The target is a gene transfer agent family protein.

Target sequence: MAKGTDLTWAGGEHSFLLTIELLRALQDKCDAGPAHVMNRLASGRWYVDDVIQPIRLGLEGGGMDKAEARNLVKRHVEDEPLTLSVLTARTILAAALFGSEDDPVGESEAGEEEPSANLSRAESGGSPVSTDGQASSGKKSDE

Starting minibinder sequence: SIEKAIRDFKILMELATEYFRIVLSAAAKAGGEDMAKNIQEVKDYFKRELAEIKKQFEEGVKAAQ

In silico complex, binder last:
């Protein structure tokens, strides 16, 4: 079963998933590998497609129709200042490259606060690879 | 508008939290012998990022009023 990441973003709350086939498409459209794209986003040296394509392709991978994803991205990303969507693109890529945590941190030892900030105790999936080598989905003729 | 600024701020904060969660988990797994230091560095970076989002929100609210 494919694992998407549910995110709230300018277009609402949706699931995003970048399969290996979609990452290949992203790589073609951005003329750069996904890790390089994420670096450009983080450093402020991004191209337009570095922002648009992770969101658009991620929506498609999460189950959204291609036409609907295109319309949503046009309305909420392309028709708005792109800088508002940079973190959205970064988060989608990070989930794909580092994997989404599937196991929240349990309770901590006595004397600690609630692990509601499980960011300090999270562990599992070192490189963002929750699933590796599974069957690709969508169109095989991706660019 | 003030409502848009609040919505944008909420969205950015949720995204930053999720991004930080993902990166922190990766740092913990990849950190090896220096895991505690790697996690602390990510936490310090996250604090600075949150401060920037807060500043931008406060300026957006001021500009909208």
């Amino acid at each position: 079963m494919a694992k998407g990441t549910d995110l709230t973003w300018a277009g609402g709350e949706h699931s995003f998933l970048l399969t290996i086939e979609l990452l290949r498409a992203l790589q073609d459209k951005c003329d750069a590998g996904p890790a390089h794209v994420m670096n450009r986003l983080a450093s402020g040296r991004w191209y337009v497609d570095d922002v648009i394509q992770p969101i658009r392709l991620g929506l498609e991978g999460g189950g959204m129709d291609k036409a609907e994803a295109r319309n949503l991205v046009k309305r909420h990303v392309e028709d708005e200042p792109l800088t508002l969507s940079v973190l959205t693109a970064r988060t989608i890529l990070a989930a794909a490259l580092f994997g989404s945590e599937d196991d929240p941190v349990g309770e901590s030892e006595a004397g600690e606060e609630e692990p509601s900030a499980n960011l300090s105790r999270a562990e599992s999936g070192g490189s963002p690879v929750s699933t590796d080598g599974q069957a690709s989905s969508g169109k095989k003729s991706d660019e | 508008s003030i409502e848009k600024a609040i919505r944008d701020f909420k969205i950015l904060m949720e995204l930053a939290t999720e991004y930080f969660r993902i990166v922190l988990s990766a740092a913990a797994k990849a950190g090896g012998e220096d895991m505690a230091k790697n996690i602390q560095e990510v936490k310090d970076y996250f604090k600075r990022e949150l401060a920037e989002i807060k500043k931008q929100f406060e300026e957006g609210v001021k500009a909208a009023q």

All structures and binding outcomes here are predictions from a modelled interface, and none is a measurement.

## Position 4

What does K4Q do to the starting binder? The modelled interface deteriorates, so the start remains the working design. K4, on the binder's first helix, grazes target E80 and L84. Glutamine may give up a weak attraction to the acidic E80, though the model cannot place this variant reliably.

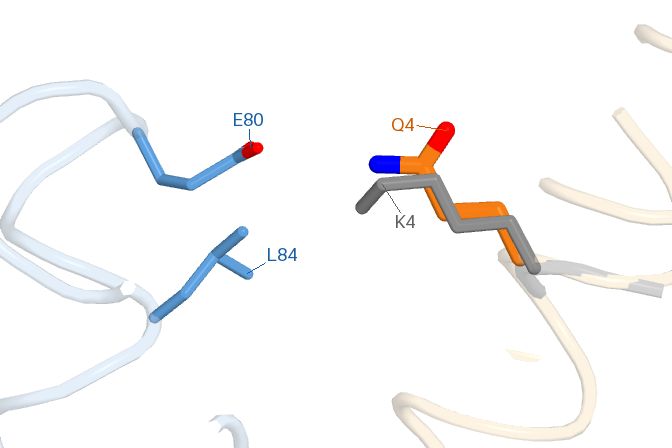
K4Q laid onto the earlier pose, with the old side chain gray, the new one orange and target E80 and L84 blue. Here and below, any dashes link polar atoms that lie close in one sampled model; the text counts only contacts that most of the models share.

## Positions 15, 29 and 39

How does L15H+K29S+I39D fare? It scores below the working design. L15, on the first helix, rests against target L7, L87 and T88, while binder K29 and I39 make no lasting contact. Polar histidine may suit that largely nonpolar patch poorly, but the new pose is uncertain and any of the changes could contribute.

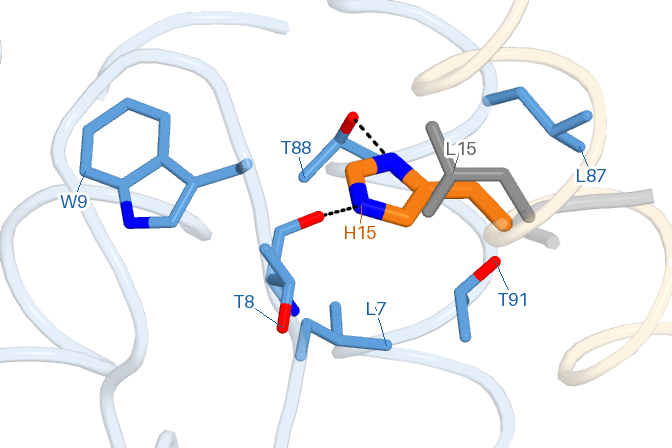
L15H with target L7, L87, T88 and T91.

## Position 24

Does L24N make a difference? Yes, it is predicted to be deleterious. L24 has no steady contact with the target and the variant has no dependable pose, so contacts do not explain this. Asparagine favors helices less than leucine does and might unsettle the first helix.

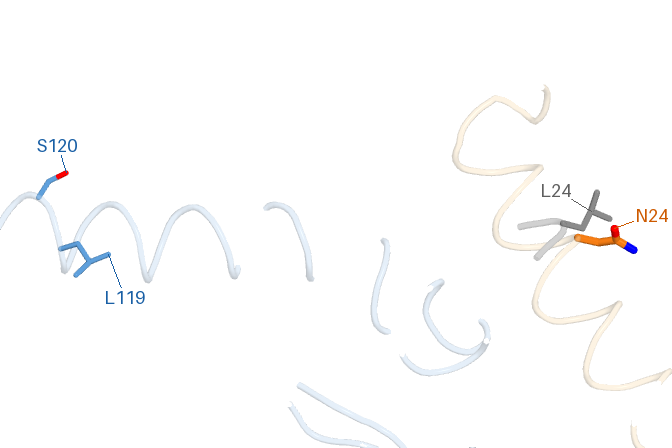
L24N with target L119 and S120.

## Phenylalanine at 15

What about L15F? The variant comes out far behind in the prediction. Phenylalanine is hydrophobic like leucine, but its rigid ring may be too bulky for the space beside target L7, L87 and T88. That remains an inference, since the model finds no convincing placement.

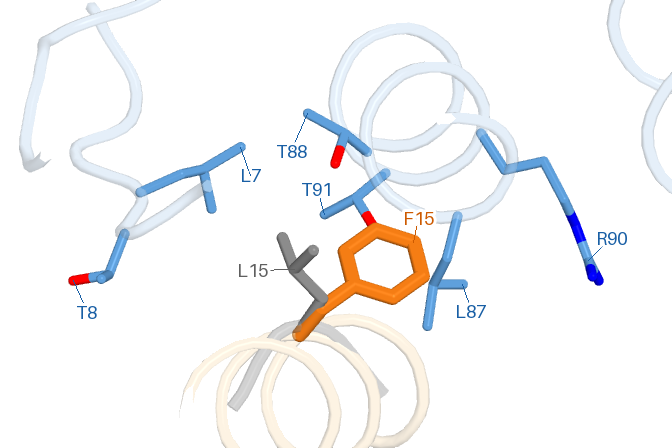
L15F laid onto the earlier pose, with target L7, L87, T88 and T91.

## Positions 15, 18 and 25

Where does L15Q+E18F+S25R land? Below the working design, and with an uncertain pose. Binder L15 turns polar, E18 gives way to a ring where it lay against target L7 and T91, and S25, which had no regular partner, gains a positive charge. This variant cannot separate their effects.

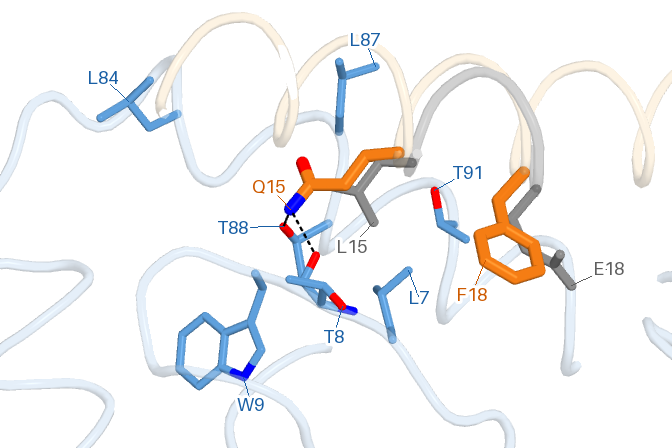
L15Q and E18F with target L7, L87, T88 and T91.

## Glutamine at 15

And L15Q alone? It is less likely to bind, by the model, so this change is enough to cause a loss. No firm pose emerges, but an amide is plausibly a poor substitute for leucine against target L7 and L87.

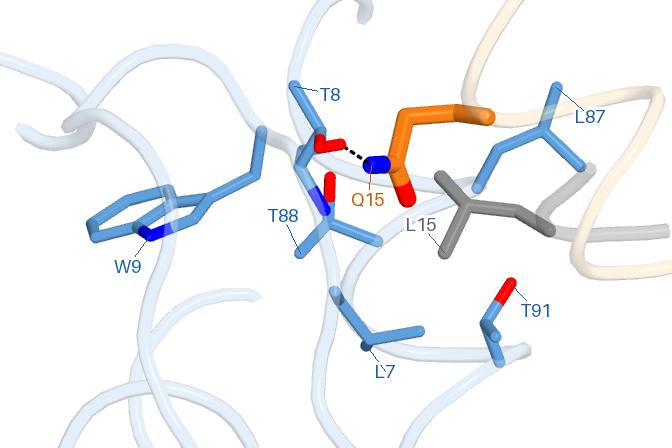
L15Q with target L7, W9, L87 and T88.

## Positions 15, 26 and 43

What follows from L15Y+A26F+K43L? The modelled interface deteriorates sharply, leaving no trustworthy pose. Large rings replace both L15, beside target L87 and T88, and the small A26, beside target F98. Crowding is plausible at either site and would agree with L15F. Binder K43, on the second helix, had no stable contact to lose.

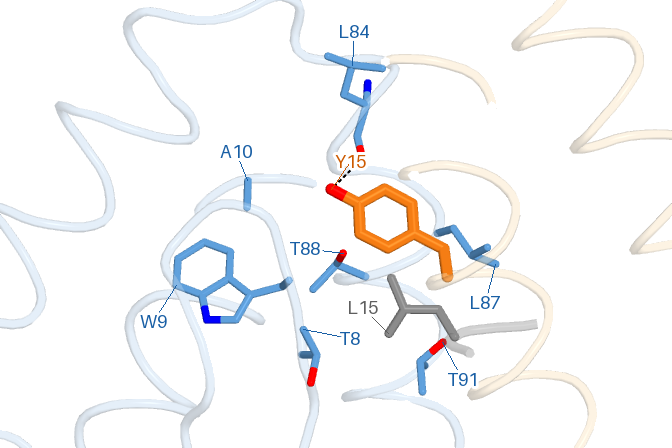
L15Y with target W9, L84, L87 and T88.

## Positions 16, 19 and 23

How does the model judge A16M+Y19Q+V23S? It scores far below the working design and cannot be positioned with confidence. Binder Y19 lies across target L87, R90, T91 and A94 and hydrogen-bonds to R90. Along the same helix, V23 meets target F98 and A16 brushes target L87. Smaller polar residues at 19 and 23 probably sacrifice packing, though no change is isolated.

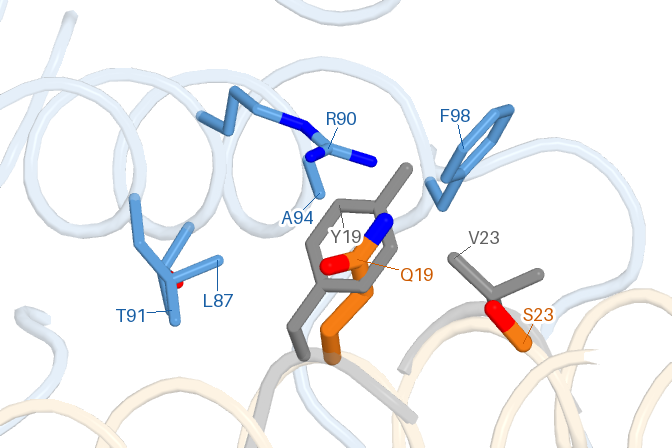
Y19Q and V23S laid onto the earlier pose, with target L87, R90, A94 and F98.

## Positions 18, 19 and 23

What would you expect of E18D+Y19R+V23L? It is predicted to be strongly deleterious. Arginine brings a positive charge to where tyrosine met target R90, so repulsion is a reasonable guess. The other changes could alter packing on target L7, T91 and F98, and the pose is too uncertain to tell.

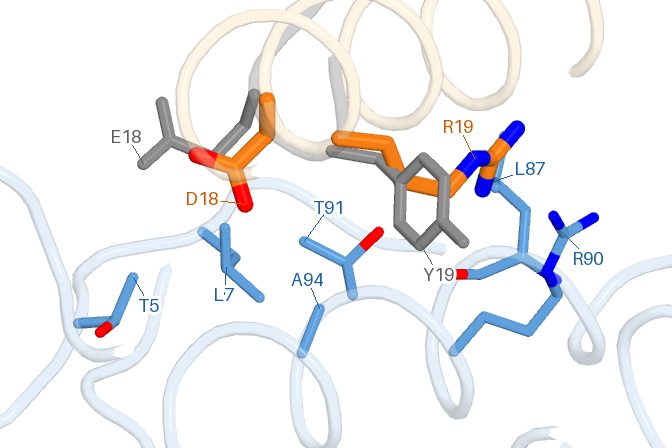
Y19R and E18D laid onto the earlier pose, with target L7, R90, T91 and A94.

## Positions 17, 19 and 28

Which way does T17Y+Y19V+A28L move the prediction? The variant falls far behind, with no settled pose. Of the three binder residues replaced, only Y19 consistently touches the target. Suspicion therefore falls on valine, which is nonpolar but probably too short to cover the surface from target L87 to A94.

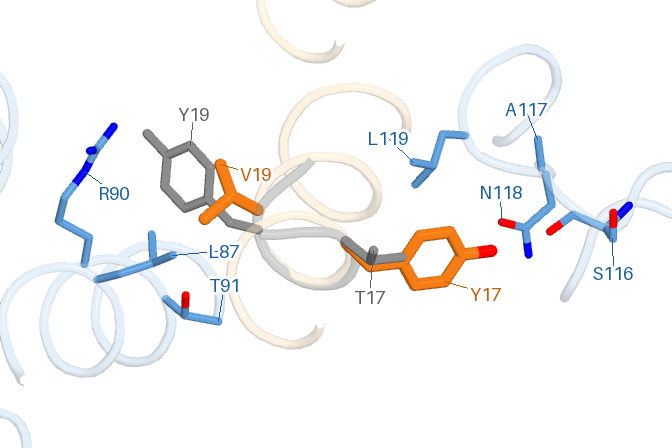
Y19V and T17Y laid onto the earlier pose, with target L87, R90 and T91.

## Aspartate at 18

What does E18D do by itself? It is predicted to be neutral and is not kept. In a shifted pose, the shorter acid still rests on target L7 but no longer on T91. This suggests that the large loss with E18D+Y19R+V23L owed more to the other two changes.

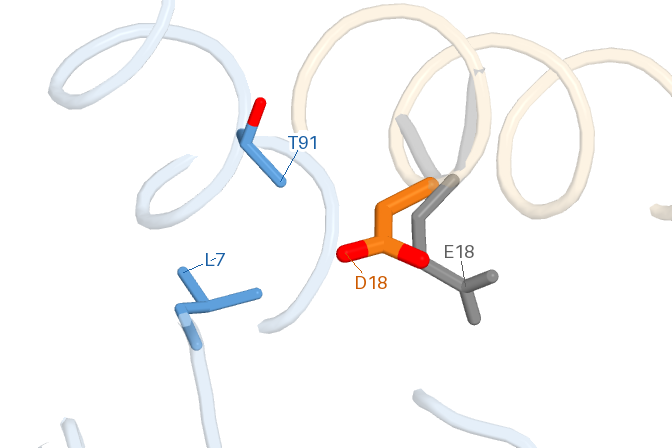
E18D with target L7 and T91, the old binder laid onto the new pose.

## Positions 8, 18 and 24

How about D8Y+E18F+L24F? The variant is less likely to bind, by the model. Binder D8 only skims target L84, E18 lies on target L7 and T91, and L24 has no regular partner. Without a reliable pose, contacts cannot tell us which of the new rings on the first helix is costly.

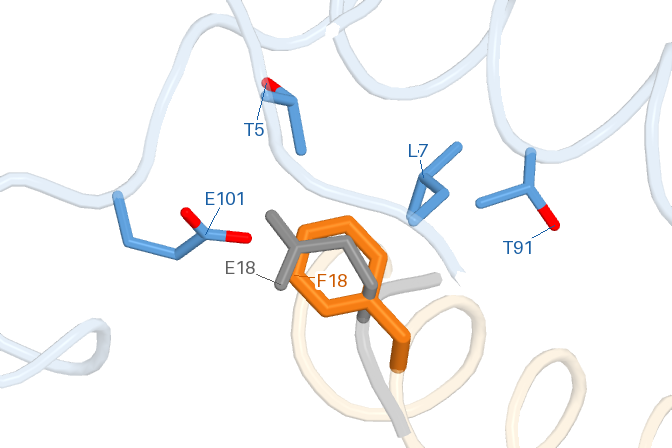
E18F with target T5, L7, T91 and E101.

## Position 29

Does K29S matter on its own? It scores about level with the working design, which stays unchanged. Lysine had no persistent contact, and serine just reaches target E112 in a different pose. The earlier loss with L15H+K29S+I39D thus more likely came from L15H, I39D or both.

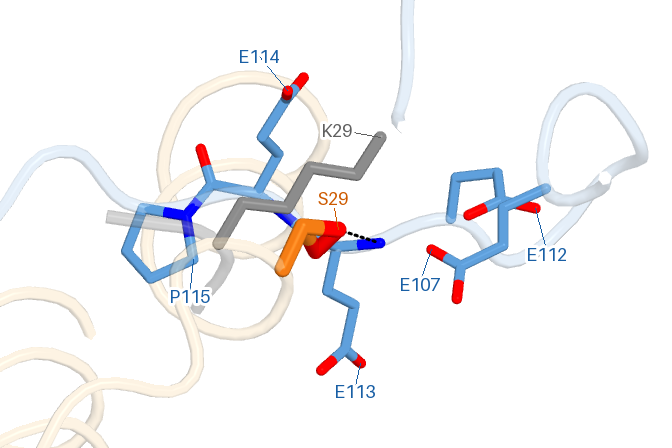
K29S with target E107, E112 and E113, the old binder laid onto the new pose.

## Positions 25, 45 and 56

What happens with S25R+Y45Q+Q56L? The modelled interface improves greatly, and this variant becomes the working design. Where serine had no steady partner, R25 lies against target E101 and forms a salt bridge with it. On the second helix, Y45Q gives up a faint touch on target R90, and position 56 has no lasting contact before or after. The pose shifts, and binder Y19 loses its hydrogen bond to target R90.

The new charge pair is the most visible explanation, but no variant tests S25R alone, and it was also present in the unfavorable L15Q+E18F+S25R.

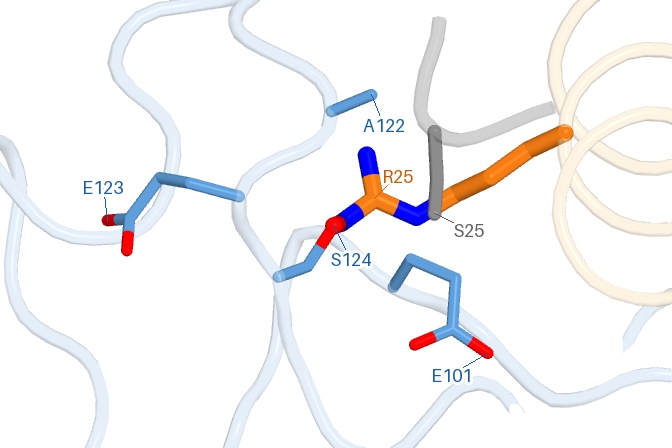
S25R with target E101, A122, E123 and S124.

## Positions 11, 19 and 49

On this new background, how does I11F+Y19D+E49Y do? It comes out far behind in the prediction, its placement unresolved. Binder I11 sat against target T8 and W9, Y19 against target R90, T91 and A94, and E49 formed a salt bridge with R90. Losing both the ring at 19 and the acid at 49 could be costly, as could added bulk at 11.

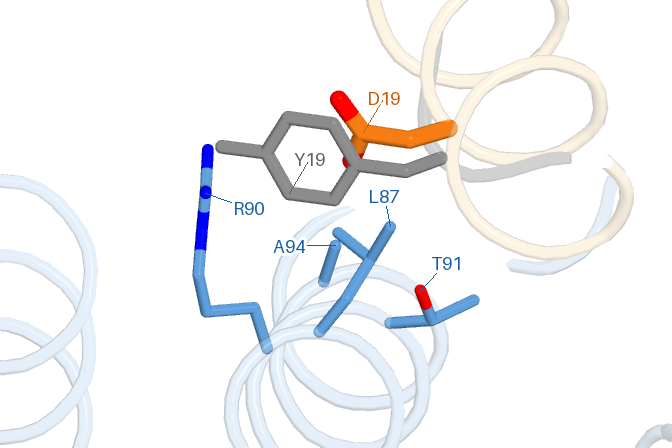
Y19D laid onto the earlier pose, with target L87, R90, T91 and A94.

## Leucine at 18

What is the effect of E18L? The modelled interface holds about steady, and the change is not carried forward. Leucine leans on target T91 as glutamate did, while the pose shifts and binder R21 gains a salt bridge to target E101. Position 18 apparently does not need a charge.

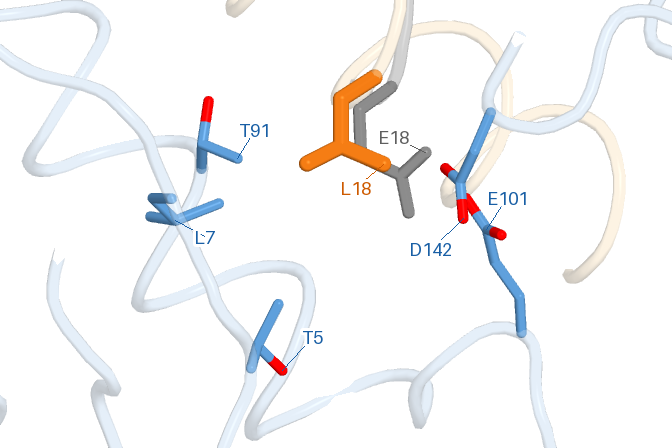
E18L with target L7, T91 and E101.

## Position 53

Where does I53K rank? Far below the working design. I53, on the second helix, makes only glancing contact with target L87, which hardly explains so large a loss, and the variant has no credible pose. Lysine may put a charge in a nonpolar spot or disturb the packing between the binder's helices.

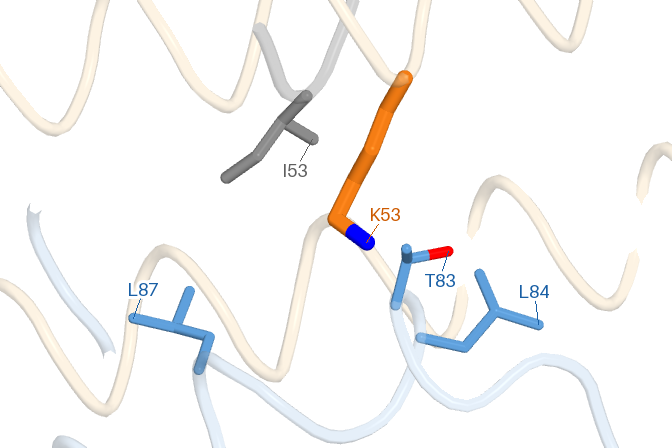
I53K laid onto the earlier pose, with target T83, L84 and L87.

## Position 49

What comes of E49D? It is predicted to be strongly beneficial and joins the working design. Aspartate is one methylene shorter than glutamate, yet keeps the salt bridge to target R90. The pose shifts: binder L15 gains a backbone hydrogen bond to target T91, L56 settles against target T83 and L84, and R25 stops packing against target E101. Perhaps the shorter acid lets both helices seat more favorably.

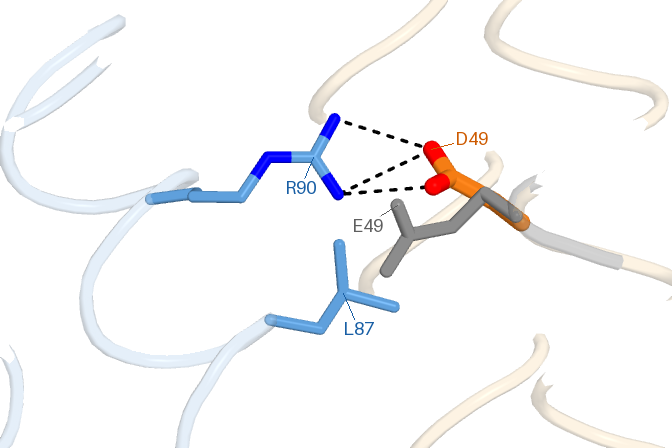
E49D with target L87 and R90, the old binder laid onto the new pose.

## Positions 16, 21 and 49

How does A16L+R21K+D49I compare? It is much less likely to bind, by the model, and is set aside. I49 lies against target L87 and R90 but cannot form the salt bridge. L16 only brushes target L87, as alanine did, and K21 forms a salt bridge to target E101, which arginine merely grazed.

As the pose shifts, binder E18 gains packing on target L7, and Y19 regains target L87 and its hydrogen bond to R90. Binder L15, however, loses both its packing and its backbone hydrogen bond to target T91. The losses at 49 and 15 seem to outweigh the gains, though no single change can be blamed.

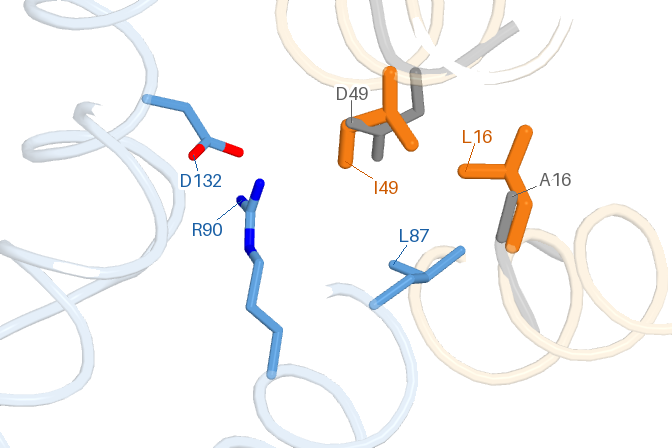
D49I and A16L with target L87, R90 and D132, the old binder laid onto the new pose.

## What the predictions favor

The best design overall carries S25R+Y45Q+E49D+Q56L. It scores far above the start, and its interface is predicted with confidence.

Final sequence: SIEKAIRDFKILMELATEYFRIVLRAAAKAGGEDMAKNIQEVKDQFKRDLAEIKKLFEEGVKAAQ

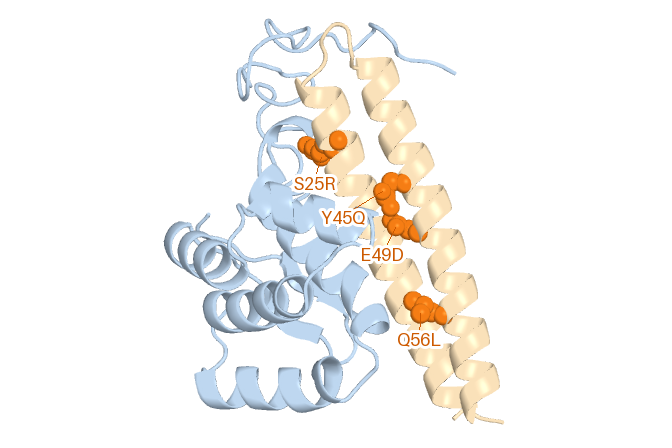
The whole final complex, with the target pale blue, the binder pale orange and the side chains that differ from the start as orange spheres.

So what does this target want from a binder? The predictions favor a largely nonpolar face on the first helix. At its center, L15 meets target L7, L87, T88 and T91, and Y19 covers target R90, T91 and A94. Binder I11 extends the face to target T8 and W9, while I22, V23 and A26 gather around target F98. From the second helix, L56 adds packing on target T83 and L84, and Q45 on target R90.

Around this face, the model favors complementary charges: lysine at 4 for target E80, possibly arginine at 25 near target E101, and an acid at 49 for target R90, with aspartate well ahead of glutamate. There is some freedom at 18, which accepts aspartate or leucine, and at 29, which accepts serine.

The predictions argue against polar or aromatic residues at 15. Every variant replacing Y19 or removing the acid at 49 also falls far behind, though always alongside other changes. L24 and I53 are best left nonpolar, even though they make little or no contact with the target.